# Designing a minibinder against a YutD family protein

Our target was a YutD family protein from the Terrabacteria group, possibly a single domain of it, with this sequence: MIIVNGKVFELVKEYREAFNEQVFREKYTEALDKYDVIVGDISSNILRLKGFTTKDPTSPNYVKNIPDYINESCNYNCPYFILKRVKNNE

Its binding site combined a helical stretch, carrying V63, K64, P67 and I70, with strands carrying K13, Y15, D36, Y80, I82 and K84. Loops supplied T54, K55, P57, Y62 and Y76. So picture a surface of hydrophobic and aromatic side chains, interspersed with lysines.

We began with this 93-residue minibinder: SSLSAEEVREEIEQMIEEIEEALEVVAEIDAGPPDDGDIMRLEFLLIYVKLLYDEVEEEMSGADRAFIQKRLDEVEAKIKEYAKKLEERRARR

It met the target through its second helix. The binder's F44, I47, Y48 and L51 provided the nonpolar contacts, flanked by E43 and E55, which paired with target lysines.

Each trial mutated the baseline, meaning the best design up to that point. All the structures and changes in binding I describe were computed, not measured.

Trial 1. Predicted affinity after Y48D+L51M stood far below that of the baseline. The binder's Y48 had hydrogen-bonded to target Y62 and lain against V63 and K64, while its L51 touched target V63 and K84. The variant could not be placed reliably. Putting a charge against a largely nonpolar patch may have been costly, but the two mutations were not separated.

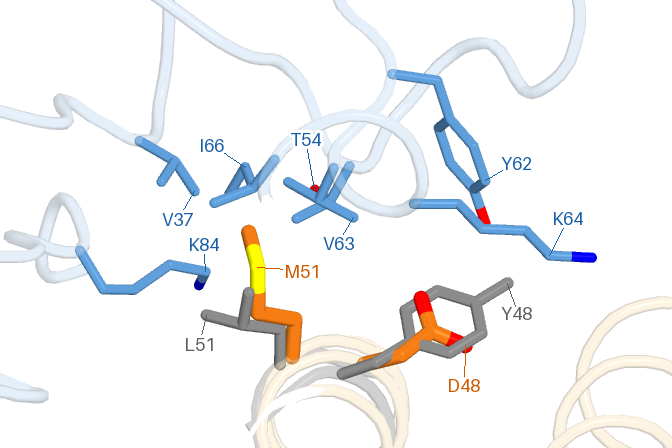
Y48D+L51M is laid onto the baseline's pose near target Y62, V63, K64 and K84, with old side chains gray, new ones orange and target residues blue. Dashes in these pictures mark polar contacts in a single prediction; only those that persist from model to model count as bonds in the text.

Trial 2. The modelled affinity conferred by E43L trailed the baseline's by a wide margin. The binder's E43 had formed a salt bridge with target K13, and with leucine there, no dependable binding arrangement emerged. Leucine offers a lysine neither a countercharge nor a hydrogen bond, which suggests that this polar pairing mattered.

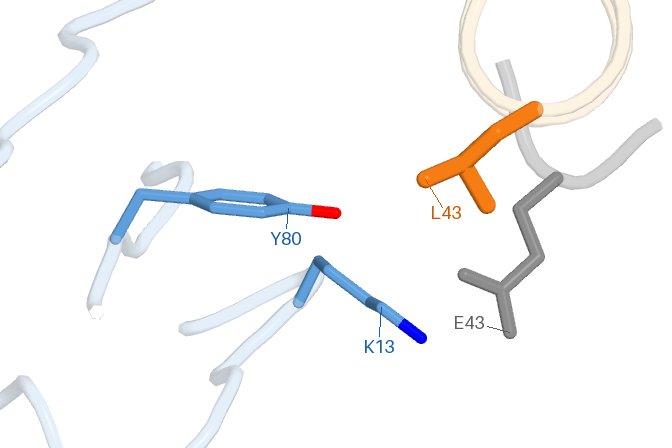
E43L is shown with target K13 and Y80.

Trial 3. The E55D variant's predicted affinity was essentially maintained, and the baseline stayed as it was. Aspartate preserved the salt bridges to target K55 and K84 and added a hydrogen bond to T54, though it still sat near the like charge of D36. Apparently either acid could serve here.

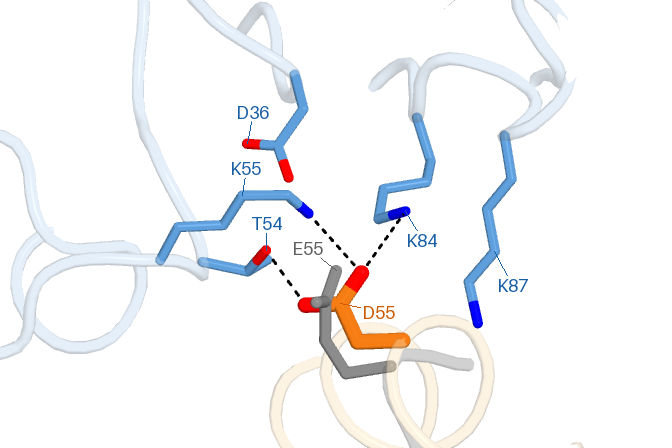
E55D is shown among target D36, T54, K55 and K84.

Trial 4. With Y48F+L51D in place, the binder was expected to bind far more loosely. No trustworthy structure of the complex emerged. Phenylalanine lacked the hydroxyl for bonding to target Y62, and aspartate put a charge where leucine had met target V63. Either change could have contributed.

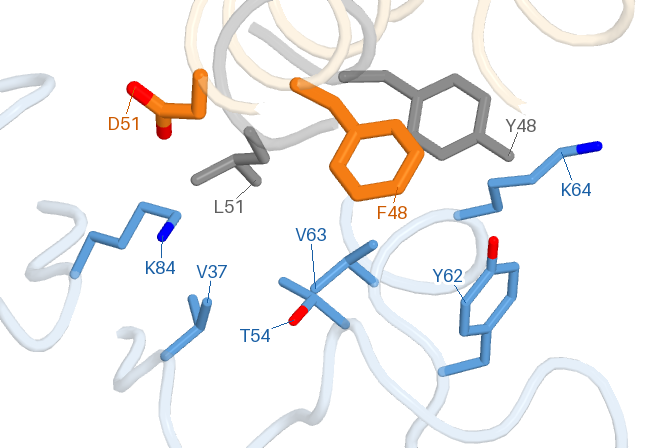
Y48F+L51D is shown with target V37, Y62, V63, K64 and K84.

Trial 5. As for E43Y, the binder ended up binding worse in the prediction. Tyrosine leaned against target K13 and hydrogen-bonded to it, but the salt bridge was gone. Recall that leucine here had cost much more. A neutral hydrogen bond seems to have been a partial substitute for the charge.

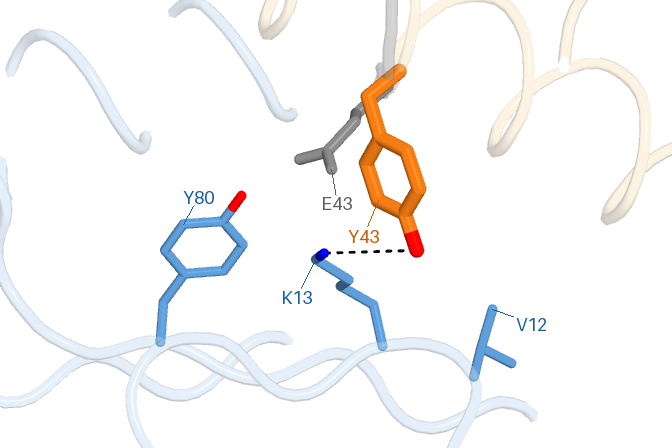
E43Y is shown beside target V12, K13 and Y80.

Trial 6. Computed affinity after E55Y fell below the baseline's. Tyrosine rested against target K55 and made a backbone hydrogen bond with K87, but gave up the salt bridges to K55 and K84. Although the binder's D54 picked up target K84, position 55 appeared to prefer an acid.

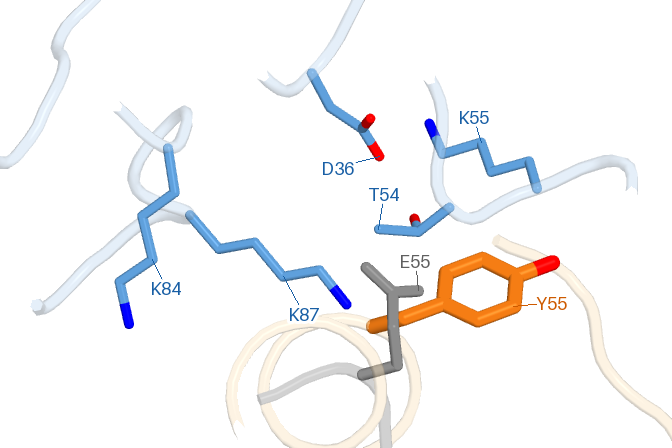
E55Y is shown with target K55, K84 and K87.

Trial 7. The affinity predicted for I47Q+L51Q lagged far behind the baseline's. The binder's I47 had nestled against target K13 and I82, and its L51 against target V63 and K84. The variant's placement was uncertain. Polar amides were probably poor replacements for this hydrophobic contact, though we cannot say which mattered more.

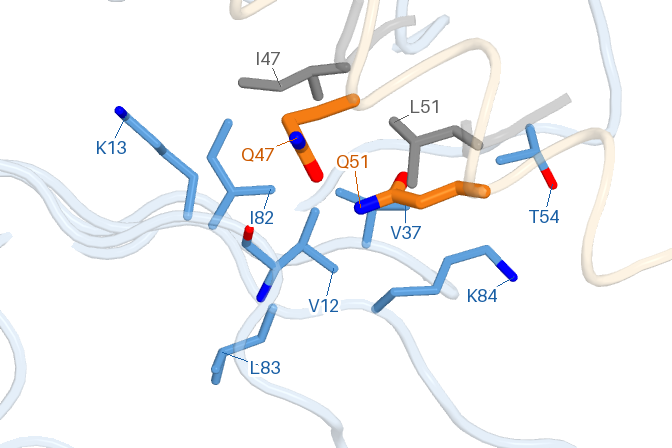
I47Q+L51Q is laid onto the baseline's pose near target K13, V37, I82 and K84.

Trial 8. The I47Y+E55L variant's modelled affinity decreased sharply, and it found no convincing position on the target. One mutation brought a bulky ring to the spot facing target K13 and I82, and the other removed the acid paired with K55 and K84. Crowding, lost charge or both could have been responsible.

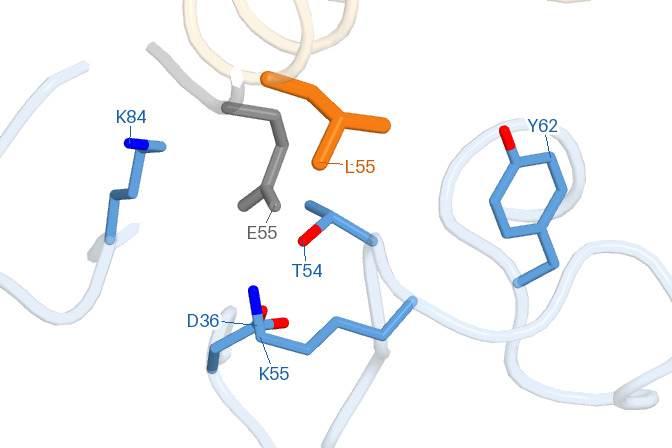
E55L is shown with target D36, T54, K55 and K84.

Trial 9. Once I47R was introduced, the binder was predicted to hold the target far more loosely. Again there was no reliable complex to inspect, but this time position 47 had changed alone. Arginine presumably suited neither the hydrophobic I82 nor the positive K13 of the target. The starting design was still our baseline.

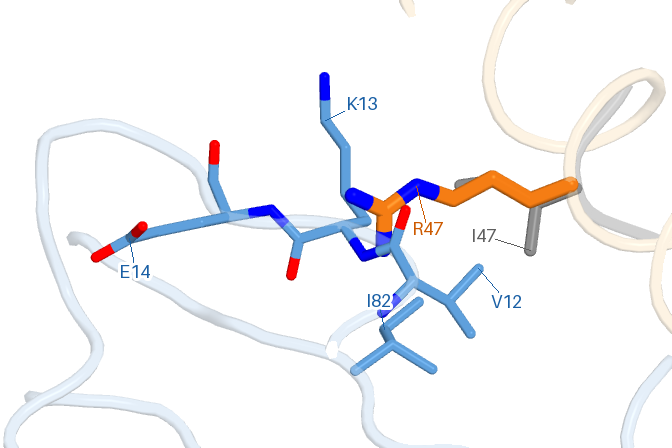
I47R is laid onto the baseline's pose beside target K13, E14 and I82.

Trial 10. With Y48V, the binder ended up with far better predicted binding, and this became the baseline. Valine gave up target Y62, including the hydrogen bond, but kept V63 and K64 and reached P67. Now notice the binder's first helix: Q14 gained contact with target Y62 and a hydrogen bond to K64, while binder E17 formed a salt bridge with that lysine. The smaller side chain may have let both helices settle against the target.

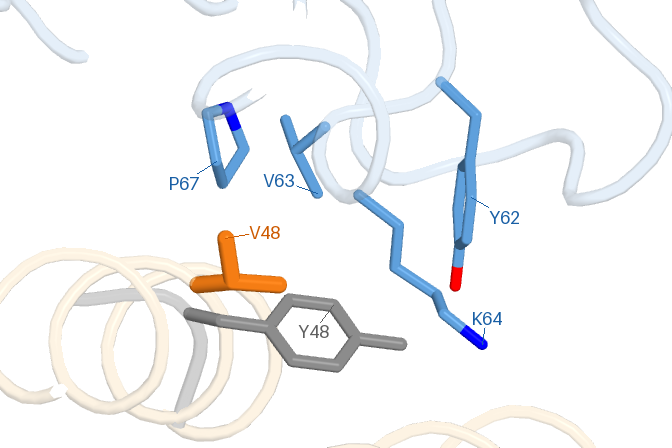
Y48V is shown with target Y62, V63, K64 and P67.

Trial 11. Expected affinity after E18A stood about level with the baseline's, and the mutation was not kept. The binder's E18 had formed a salt bridge with target K64, whereas alanine made no lasting contact. Perhaps that bridge was dispensable because the binder's Q14 and E17 already engaged the lysine.

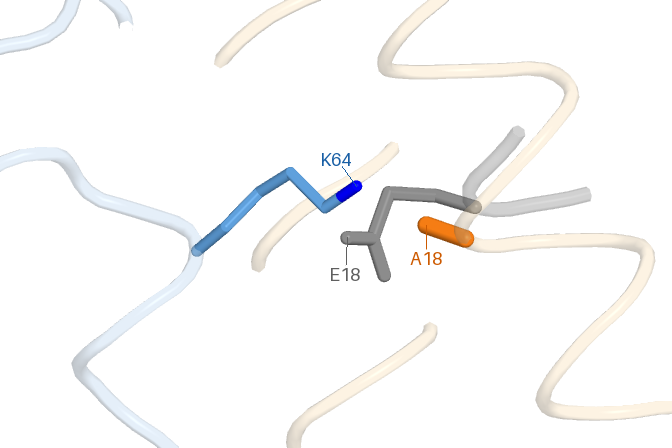
E18A is shown with target K64.

Trial 12. The computed affinity conferred by I47L+V48S fell far short of the baseline's. Leucine retained target I82 but lost K13, while serine only grazed V63 and K64 and no longer reached P67. The bridge from binder E17 to target K64 also disappeared. Both shape at 47 and hydrophobicity at 48 may have mattered.

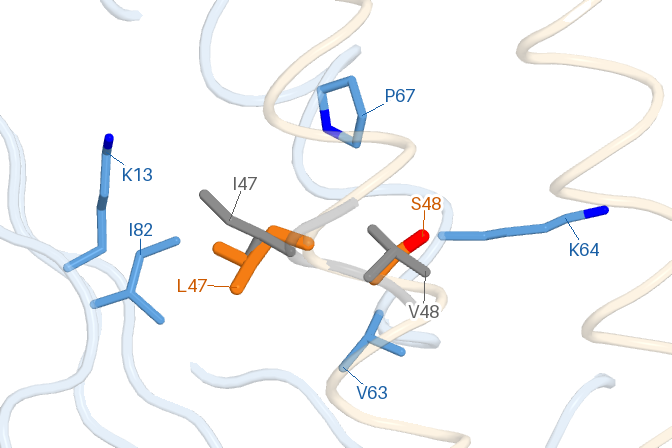
I47L+V48S is shown with target K13, V63, K64, P67 and I82.

Trial 13. The L52K variant's predicted affinity dropped steeply. The binder's L52 had sat against target T54, Y62 and V63. Lysine kept only Y62, adding a hydrogen bond to it, and the contacts that binder Q14 and E17 had gained with Y48V were lost. A charge in this nonpolar spot seems to have unsettled the neighbouring helix too.

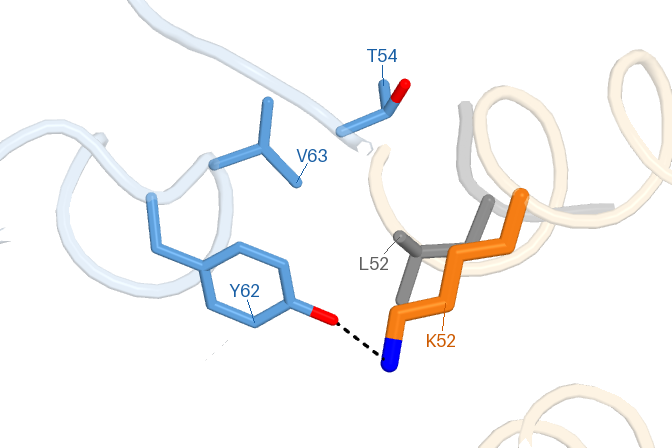
L52K is shown beside target T54, Y62 and V63.

Trial 14. Once F44L was made, the binder was modelled as binding more tightly, and the mutation joined Y48V in the baseline. Leucine let go of target I66 but retained P67, I70, Y76 and Y80, and the binder's M40 gained contact with target Y80. A smaller hydrophobic side chain plausibly fitted this patch more comfortably.

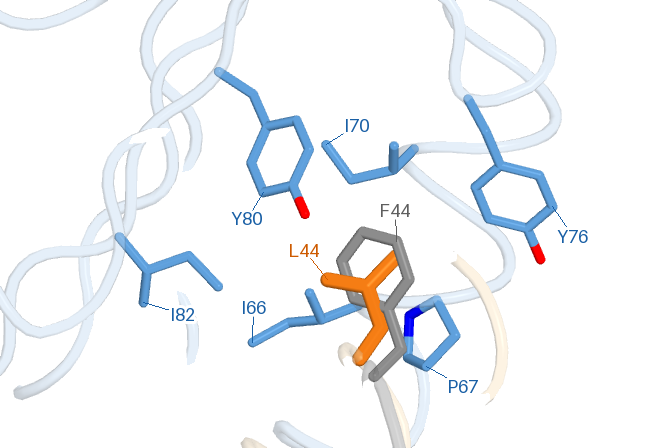
F44L is shown among target I66, P67, I70, Y76 and Y80.

Trial 15. As for E7D, the binder was predicted to bind about as well as before, so the baseline was unchanged. Neither acid made a persistent contact with the target from this first-helix position, which probably explains the indifference.

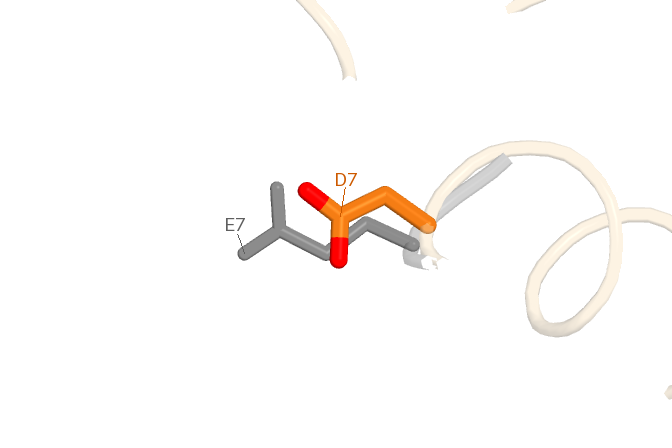
E7D is shown with no target residue near enough to draw.

Trial 16. Modelled affinity after E11S+M40Q stood above the baseline's, and both mutations were carried forward. The binder's E11 had only brushed target T54 and K55, and serine made no stable contact. At binder position 40, glutamine lost target Y80 but stayed against Y15 and Y76, adding hydrogen bonds to Y15 and the backbone of Y76. Those bonds are a tempting explanation, but neither mutation was tried alone.

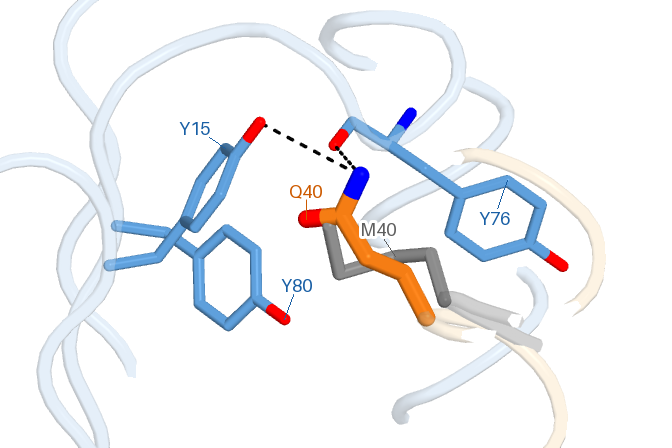
M40Q is shown with target Y15, Y76 and Y80.

Trial 17. The predicted affinity conferred by Q14I trailed that of the baseline. Isoleucine still touched target P57 and Y62, but lost K64, to which glutamine had hydrogen-bonded. Farther away, the binder's R41 and L44 lost target Y76. The amide's ability to pack and hydrogen-bond at once likely made it the better fit.

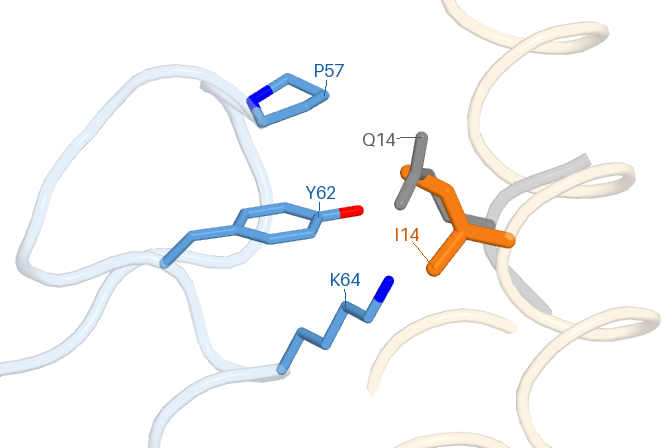
Q14I is shown beside target P57, Y62 and K64.

Trial 18. The L44Y+D54Q variant's computed affinity decreased greatly. Tyrosine reached target N71 but lost Y76, and glutamine reduced a salt bridge with target K84 to simple contact, although binder E55 paired with that lysine instead. The binder's Q14 and E17 also lost their polar links to target K64. The larger ring, the missing charge or both may have been to blame.

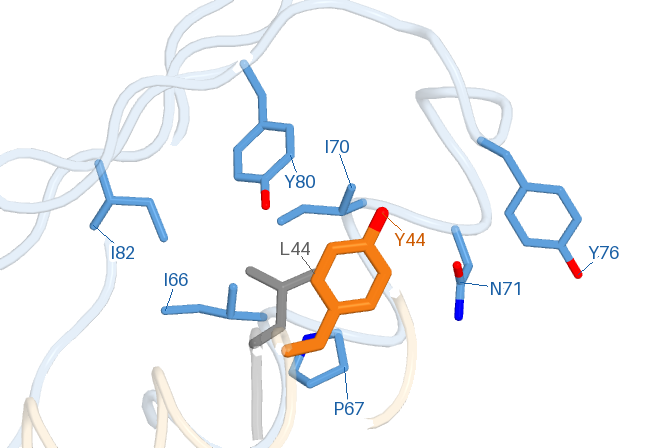
L44Y is shown among target P67, I70, N71, Y76 and Y80.

The best design overall therefore carried E11S+M40Q+F44L+Y48V. It was predicted to bind far better than the start, with a confidently modelled interface. Here is its sequence: SSLSAEEVRESIEQMIEEIEEALEVVAEIDAGPPDDGDIQRLELLLIVVKLLYDEVEEEMSGADRAFIQKRLDEVEAKIKEYAKKLEERRARR

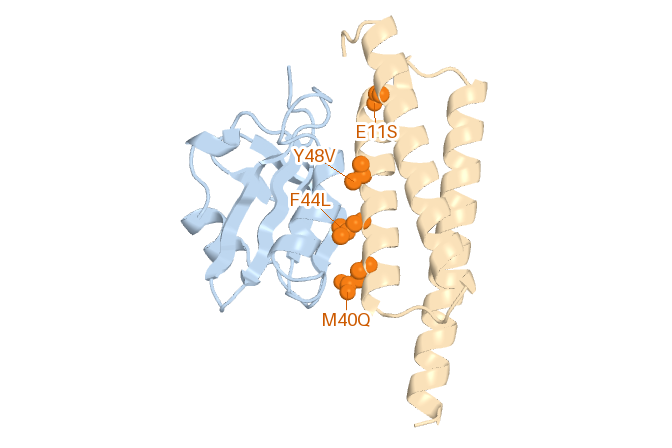
The whole final complex is shown with the target pale blue, the binder pale orange and the side chains of E11S+M40Q+F44L+Y48V as orange spheres.

So what did this target want? The predictions favored modestly sized hydrophobic side chains along the binder's second helix: leucine at 44 against target P67, I70, Y76 and Y80, isoleucine at 47 against K13 and I82, valine at 48 against V63, K64 and P67, and leucine at 52 against T54, Y62 and V63. Binder L51 also belonged to this core, though it was never changed alone. At 44 and 48, smaller aliphatic residues outperformed the original aromatics.

Around that core, the predictions favored polar partners for the target's lysines: glutamate at binder position 43 for K13, either acid at 55 for K55, and glutamine at 14 for K64. The binder's E17, Q40 and D54 made further polar contacts, although their individual worth was not isolated. What the predictions argued against was a positive charge at 47 or 52, the loss of the acids at 43 and 55 or the amide at 14, and, on the evidence of paired mutations, polar side chains elsewhere in the hydrophobic core.